# Mutating a minibinder against HypA

The target was the hydrogenase maturation factor HypA.

Target sequence: MHELSLAQEIISITEQYYSSDNNERVKSIKVKIGKLQNVLPDSLEFCFNALIQNSKMENAKMMIEHVPIKLECKNCGNISEQDGYLFACPKCGCSAITVISGNELTVSEIEFENVSNNKEVLN

Starting minibinder: QGFRAVPRWQRVERTGDIRRIRMQVTIYPLSMPVAELERRLQALEALSQRRKRAILARYRRRHAAAQ

Modelled complex:
Amino acid sequence: MHELSLAQEIISITEQYYSSDNNERVKSIKVKIGKLQNVLPDSLEFCFNALIQNSKMENAKMMIEHVPIKLECKNCGNISEQDGYLFACPKCGCSAITVISGNELTVSEIEFENVSNNKEVLN
Amino acid sequence: QGFRAVPRWQRVERTGDIRRIRMQVTIYPLSMPVAELERRLQALEALSQRRKRAILARYRRRHAAAQ
Repeated sequence: MHELSLAQEIISITEQYYSSDNNERVKSIKVKIGKLQNVLPDSLEFCFNALIQNSKMENAKMMIEHVPIKLECKNCGNISEQDGYLFACPKCGCSAITVISGNELTVSEIEFENVSNNKEVLN
Repeated sequence: QGFRAVPRWQRVERTGDIRRIRMQVTIYPLSMPVAELERRLQALEALSQRRKRAILARYRRRHAAAQ
């Protein structure tokens, strides 16, 4: 499953940023996902939430930023946002295009919160 | 697994009890299954069947060479 492997990699990346402070927990993870990656957000969130059960990340929230497809025409220079997978210039009809966004697959932010004194327990 | 992560940059911020790491860690698929690439290509209406076949053929050669 594509989304399961992606969720595992996001978790592995996040673990590299843990500190030695045992009172620190992952609060949130922001991920940028381009439309050309063809990731099903509900499936990725399901896989992520299942994988973090009973772990130090149990209460972490993954936040997905969806990045639209943007194309630049090599013939006329027009920049267009595509809602589908149509790879032709809407202005001149040329198929010689450059994809300038929509292939993103990045972790862009991890937020850790210190859980001091007594509040880690279950709530 | 099927992915590889490449850190590009990071910046650590700390405010009270929050440690925020702004970053760019790019995730690359080690290999996209041929069936997944074919599915994405079939969804592209503007791309001719000849060009779709050429893309698939090039990908299959590279995928086989990586084995």

All structures and outcomes described here were predicted computationally, and none was measured.

## Trial 1: R19F

The R19F substitution reduced predicted affinity relative to the starting design, the first lead. Arg19, on the binder's second strand, had formed a salt bridge with target Glu24 and hydrogen-bonded to the backbone of target Tyr17. Phenylalanine retained the packing and backbone bond with target Phe112 but could make neither side-chain interaction, which probably explained the decline. Nearby, binder Asp17 and Ile18 also lost their contacts.

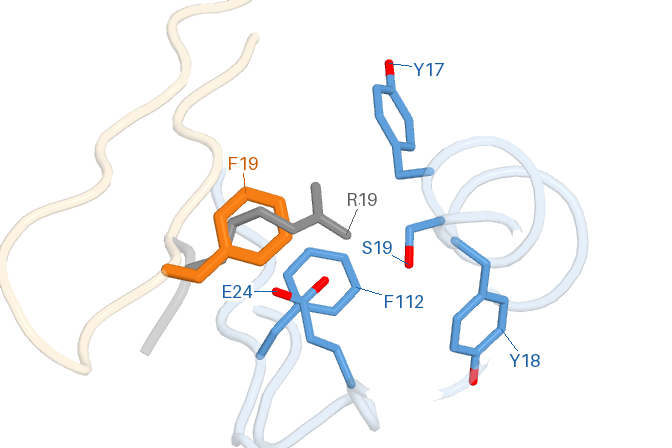
R19F, with the old side chain in gray, the new one in orange, and target residues including Tyr17, Glu24 and Phe112 in blue. The close-ups each come from a single predicted structure, whose polar contacts are dashed; the discussion ignores those that don't recur across predictions.

## Trial 2: R22Y

For the binder carrying R22Y, modelled association was on par with the current lead, which stayed in place. This second-strand position traded a salt bridge with target Glu109 for packing against the same residue, suggesting that its charge was dispensable.

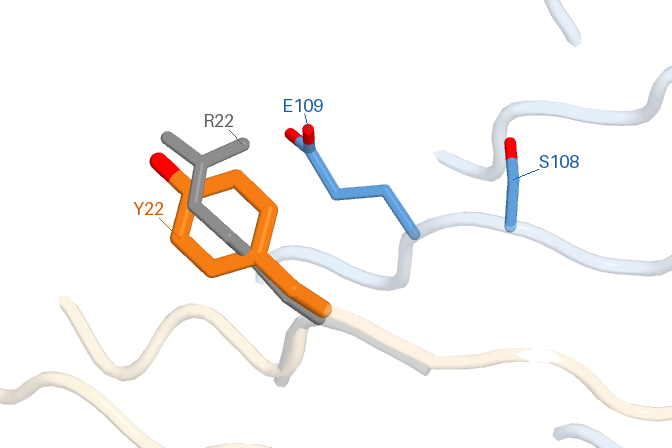
R22Y beside target Ser108 and Glu109.

## Trial 3: M23E

The prediction placed M23E far below the current lead. Met23, midway along the binder's second strand, had rested against target Tyr17 and the stretch from Val107 to Ile110, with a backbone bond to Ser108. The mutant could not be placed reliably on the target. Burying a carboxylate among largely nonpolar side chains was probably too costly.

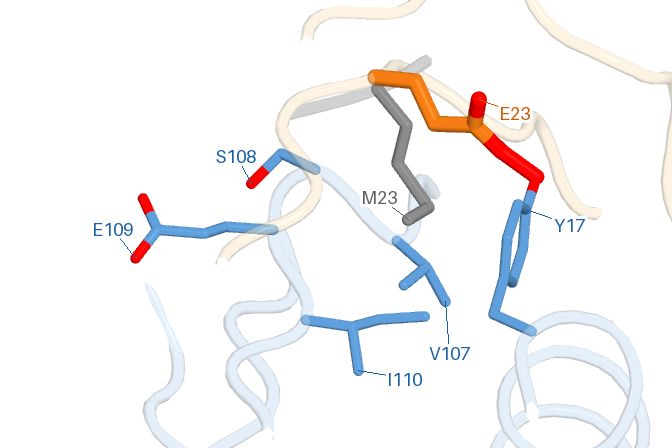
M23E with target Tyr17 and Val107 through Ile110.

## Trial 4: F3Y

With F3Y in the binder, predicted binding stayed put, and so did the lead. Phe3, on the first strand, had lain against target His2, Ser5, Leu6, Glu9 and Leu105. Tyrosine preserved much of that packing and hydrogen-bonded to His2, but lost touch with Leu105.

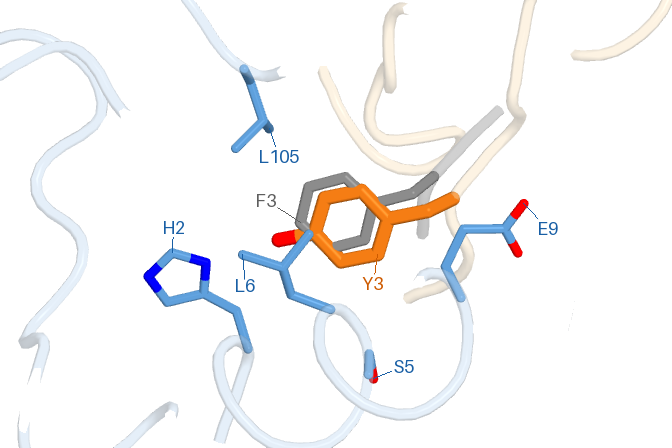
F3Y among target His2, Ser5, Leu6, Glu9 and Leu105.

## Trial 5: M23L

The M23L variant was expected to bind more weakly than the current lead. Leucine touched the same target residues as methionine and kept the backbone bond, although binder Gln10 lost its hydrogen bond to target Tyr17. The contacts explained little; perhaps branched leucine fitted less comfortably than flexible methionine.

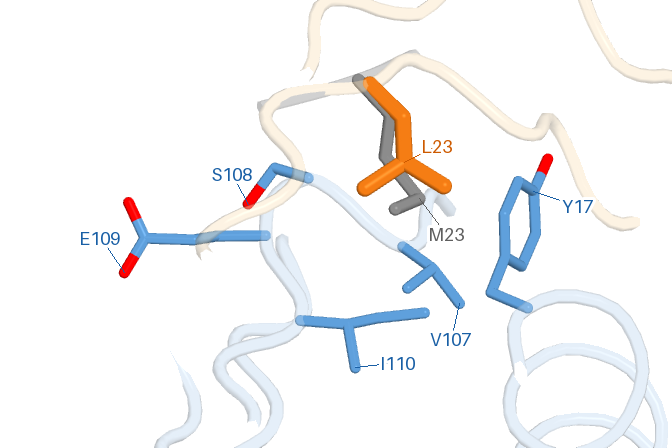
M23L with target Tyr17 and Val107 through Ile110.

## Trial 6: R39I

The R39I substitution was neutral for predicted affinity and was not retained. Neither side chain at this position in the binder's helix made lasting contact with the target, consistent with the outcome, though the pose shifted.

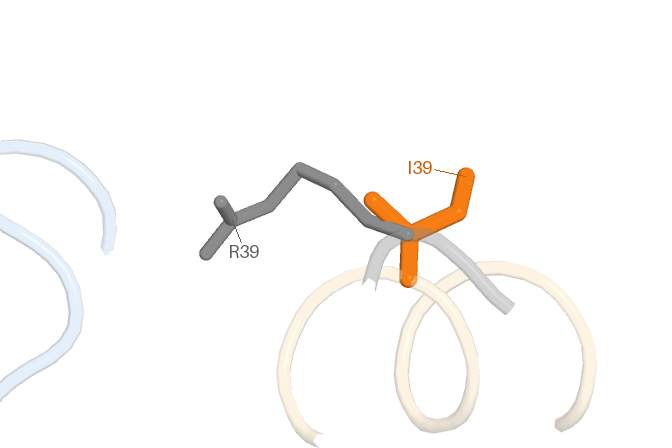
R39I, with the old binder overlaid on the new pose and no target residue near enough to draw.

## Trial 7: R19Q

For the binder carrying R19Q, computed association was disfavored relative to the current lead. Glutamine kept only the backbone bond to target Phe112, losing the packing there and the links to target Tyr17 and Glu24. Polarity alone apparently could not replace arginine's reach and charge.

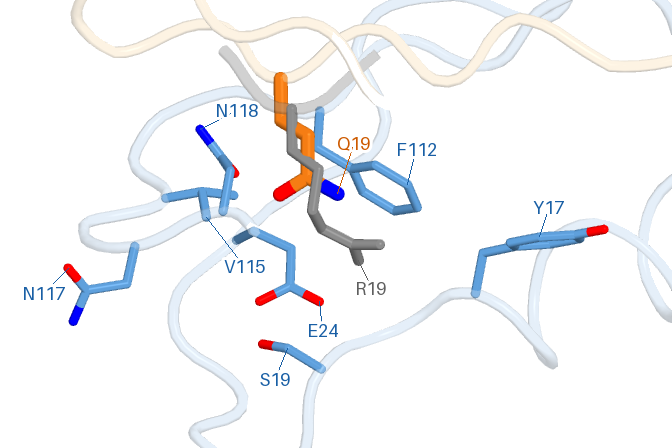
R19Q with target residues including Tyr17, Glu24 and Phe112.

## Trial 8: A46G

The prediction put A46G level with the current lead, which was kept. Ala46, in a binder loop, had touched target Leu86, whereas glycine had no stable partner. That contact seemed to contribute little.

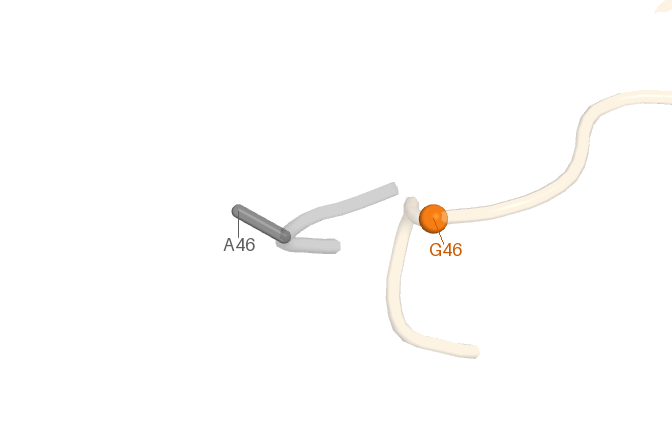
A46G, with the old binder overlaid on the new pose and no target residue within drawing range.

## Trial 9: T26D

With T26D in the binder, predicted binding went up, and this variant became the current lead. Thr26, on the second strand, had simply packed against target Thr106. Aspartate hydrogen-bonded to it, and binder Gln24 gained contact with it too. A carboxylate is a good hydrogen-bond acceptor, which plausibly suited this polar spot on the target strand.

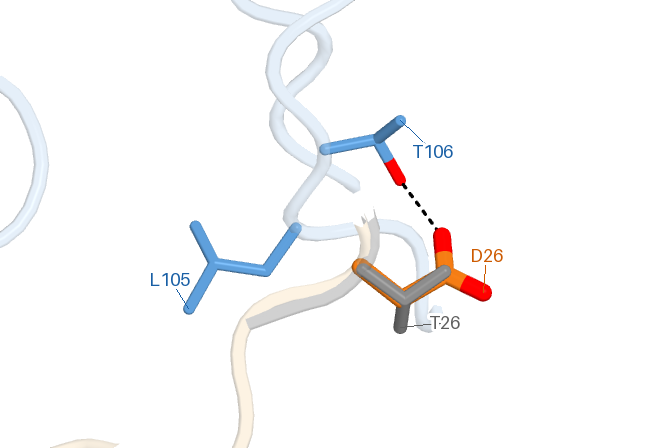
T26D beside target Leu105 and Thr106.

## Trial 10: F3I

The F3I variant was expected to bind more weakly than the current lead, now carrying T26D. Isoleucine held none of phenylalanine's contacts with the target's N-terminal helix or Leu105, and the pose moved. Since tyrosine had been tolerated, the position seemed to need an aromatic ring more than mere hydrophobicity.

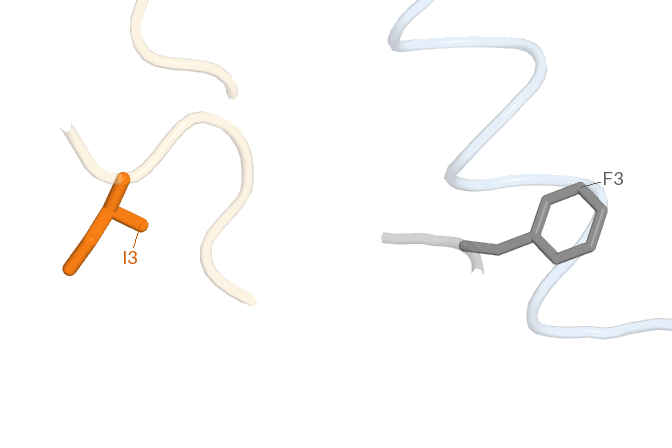
F3I, with the old binder overlaid on the new pose and no target residue near enough to draw.

## Trial 11: M23A

The M23A substitution lowered predicted affinity. Alanine preserved the backbone bond to target Ser108 but gave up all of methionine's packing. New contacts from binder Gln10 and Ile21, to target Tyr17 and Ile110 respectively, did not compensate. Together with the glutamate and leucine results, this suggested a need for a long, unbranched, nonpolar side chain.

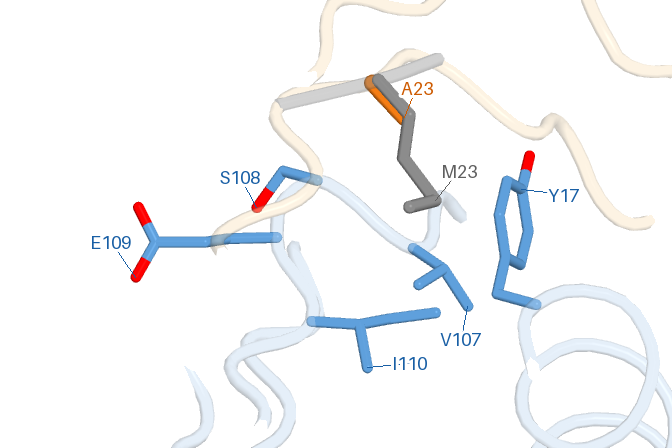
M23A with target Tyr17 and Val107 through Ile110.

## Trial 12: R20L

For the binder carrying R20L, modelled association matched the current lead, and the mutation was set aside. On the second strand, Arg20 had formed salt bridges with target Glu109 and Glu111. Leucine lost these but still lay against both residues in a shifted pose. Salt bridges open to water often add little net stability, which may have applied here.

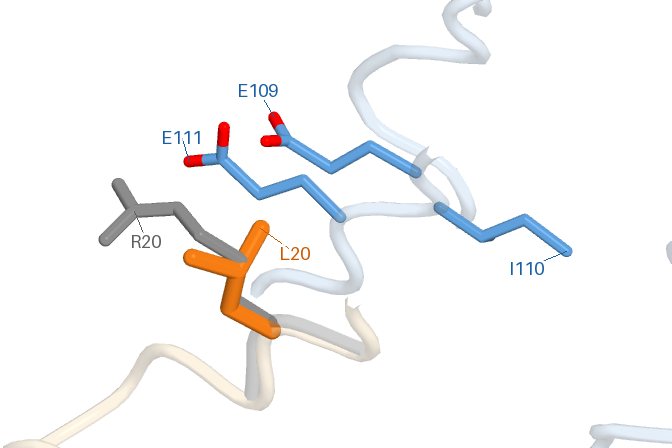
R20L beside target Glu109, Ile110 and Glu111.

## Trial 13: I18Y

The prediction ranked I18Y below the current lead. Ile18, at the start of the binder's second strand, had contacted target Glu111 and Glu113, but tyrosine reached only Glu111. The pose shifted, and binder Asp17 stopped packing against target Asn114. The bulkier ring may have unsettled this end of the strand pairing.

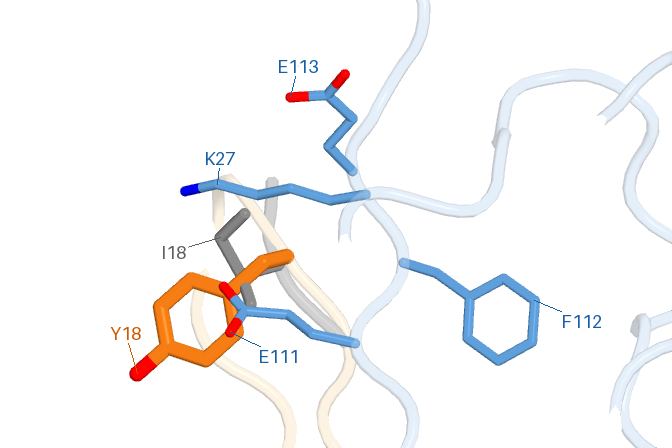
I18Y with target Lys27, Glu111, Phe112 and Glu113.

## Trial 14: F3Y

When F3Y was made on the T26D background, predicted binding held steady and the lead was unchanged. Tyrosine again lay along the target helix and hydrogen-bonded to its His2. Any benefit may have been offset by losing the contact with target Leu105 and the bond from binder Gln10 to target Tyr17.

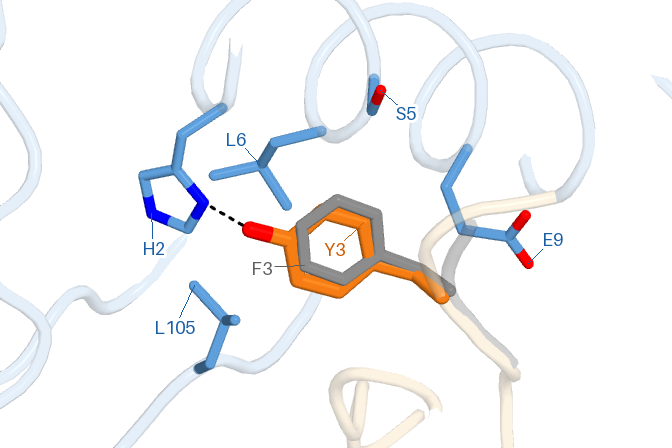
F3Y with target His2, Ser5, Leu6, Glu9 and Leu105.

## Trial 15: R19W

The R19W variant was expected to bind far more weakly than the current lead. Tryptophan maintained the contacts with target Phe112 but, like phenylalanine and glutamine, lost the polar links to target Tyr17 and Glu24. Binder Gln10, Asp17 and Ile18 also shed contacts, so the large indole may have disturbed its surroundings as well.

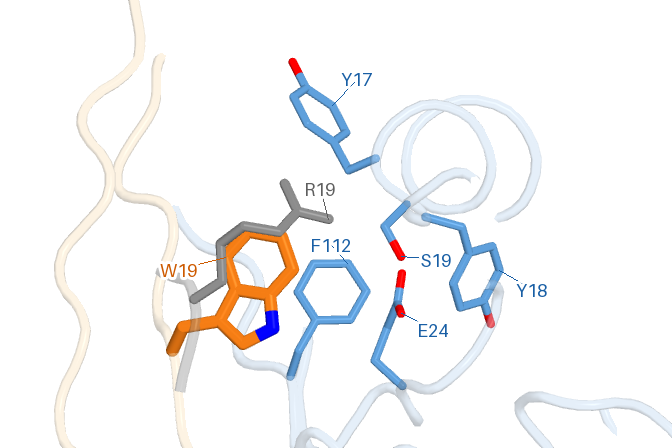
R19W with target residues including Tyr17, Glu24 and Phe112.

## Trial 16: I27K

The I27K substitution sharply reduced predicted affinity. Ile27, toward the end of the binder's second strand, had nestled against target Leu6, Ile13 and Leu105, with a backbone bond to Leu105. Lysine kept none of this, probably because its charge was ill suited to that hydrophobic patch. The pose changed, with binder Phe3 moving from target His2 and Ser5 toward Ile10 and Ile13.

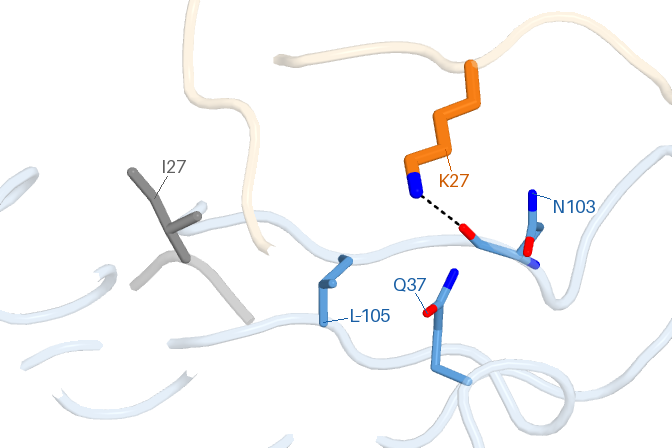
I27K, with the old binder overlaid on the new pose, near target Gln37, Asn103 and Leu105.

## Trial 17: R4F

For the binder carrying R4F, computed association was favored over the current lead, making R4F/T26D the new lead. Both side chains at this first-strand position only grazed target Glu9. Elsewhere, binder Gln1 gained a backbone hydrogen bond to target Ser5, while binder Gln10 lost its bond to target Tyr17. These contacts did not clearly explain the gain.

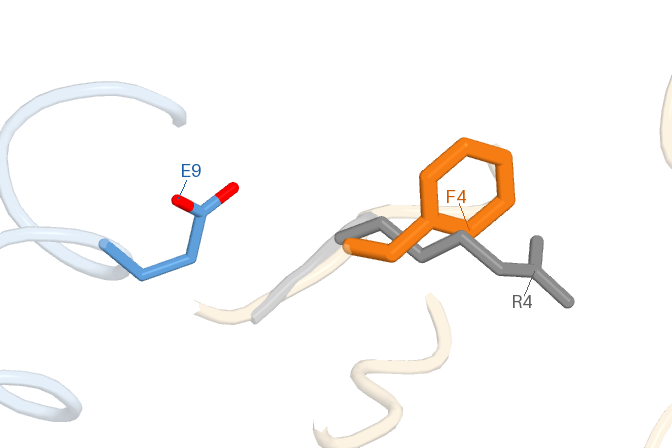
R4F beside target Glu9.

## Trial 18: R8V

The prediction placed R8V above the current lead, and the mutation was carried forward. Neither residue made steady contact with the target, so the interface offered no explanation. Valine favors β-structure and may have stabilized the binder's first strand.

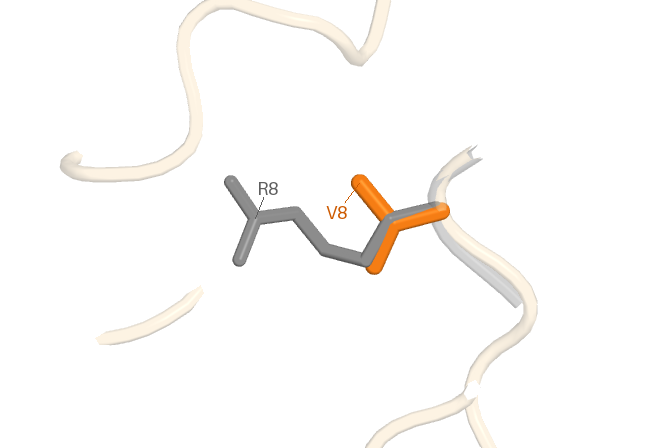
R8V, with no target residue near enough to draw.

## Trial 19: F3Y

When F3Y was added to R4F/R8V/T26D, predicted binding stayed about the same, so phenylalanine remained. Either ring rested on target Ser5, Leu6 and Glu9, and this time tyrosine made no hydrogen bond to target His2. Binder Asp17 and Gln24 lost packing contacts without evident cost.

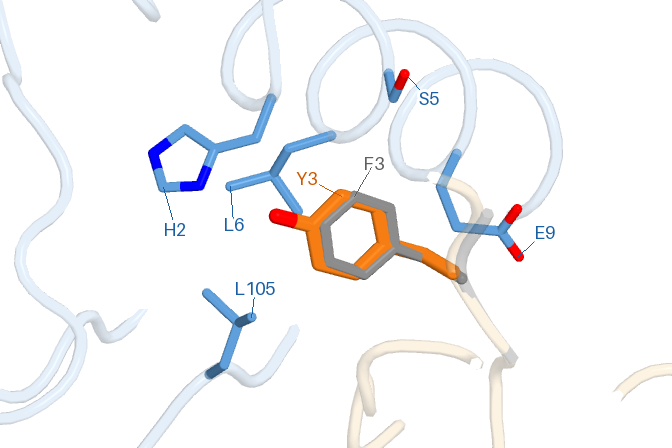
F3Y alongside target His2, Ser5, Leu6, Glu9 and Leu105.

## The final design

The best design overall was R4F/R8V/T26D, predicted to bind far better than the start, with a confidently modelled interface.

Final sequence: QGFFAVPVWQRVERTGDIRRIRMQVDIYPLSMPVAELERRLQALEALSQRRKRAILARYRRRHAAAQ

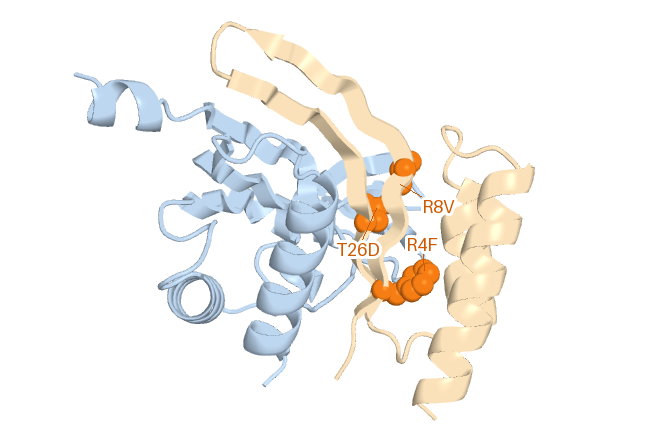
The final complex, with the target in pale blue, the binder in pale orange, and side chains that differ from the start as orange spheres.

## What HypA wants from a binder

The predictions favored a binder whose residues 17 to 27 paired, backbone to backbone, with the target strand from Leu105 to Asn114. Along that binder segment, they preferred Arg19 for reaching target Glu24 and the Tyr17 backbone, flexible Met23 against target Tyr17, Val107 and Ile110, and hydrophobic Ile27 against target Leu6, Ile13 and Leu105. They also favored an aromatic ring at binder position 3, facing the target helix, and aspartate at binder position 26, bonded to target Thr106. Binder Phe4 and Val8 helped for less certain reasons, while the salt bridges from binder Arg20 and Arg22 were individually replaceable.

On the binder, the predictions argued most strongly against glutamate at position 23, lysine at 27 and tryptophan at 19. They also disfavored the other tested replacements of Arg19 and Met23, a bulky ring at position 18, and loss of the ring at position 3.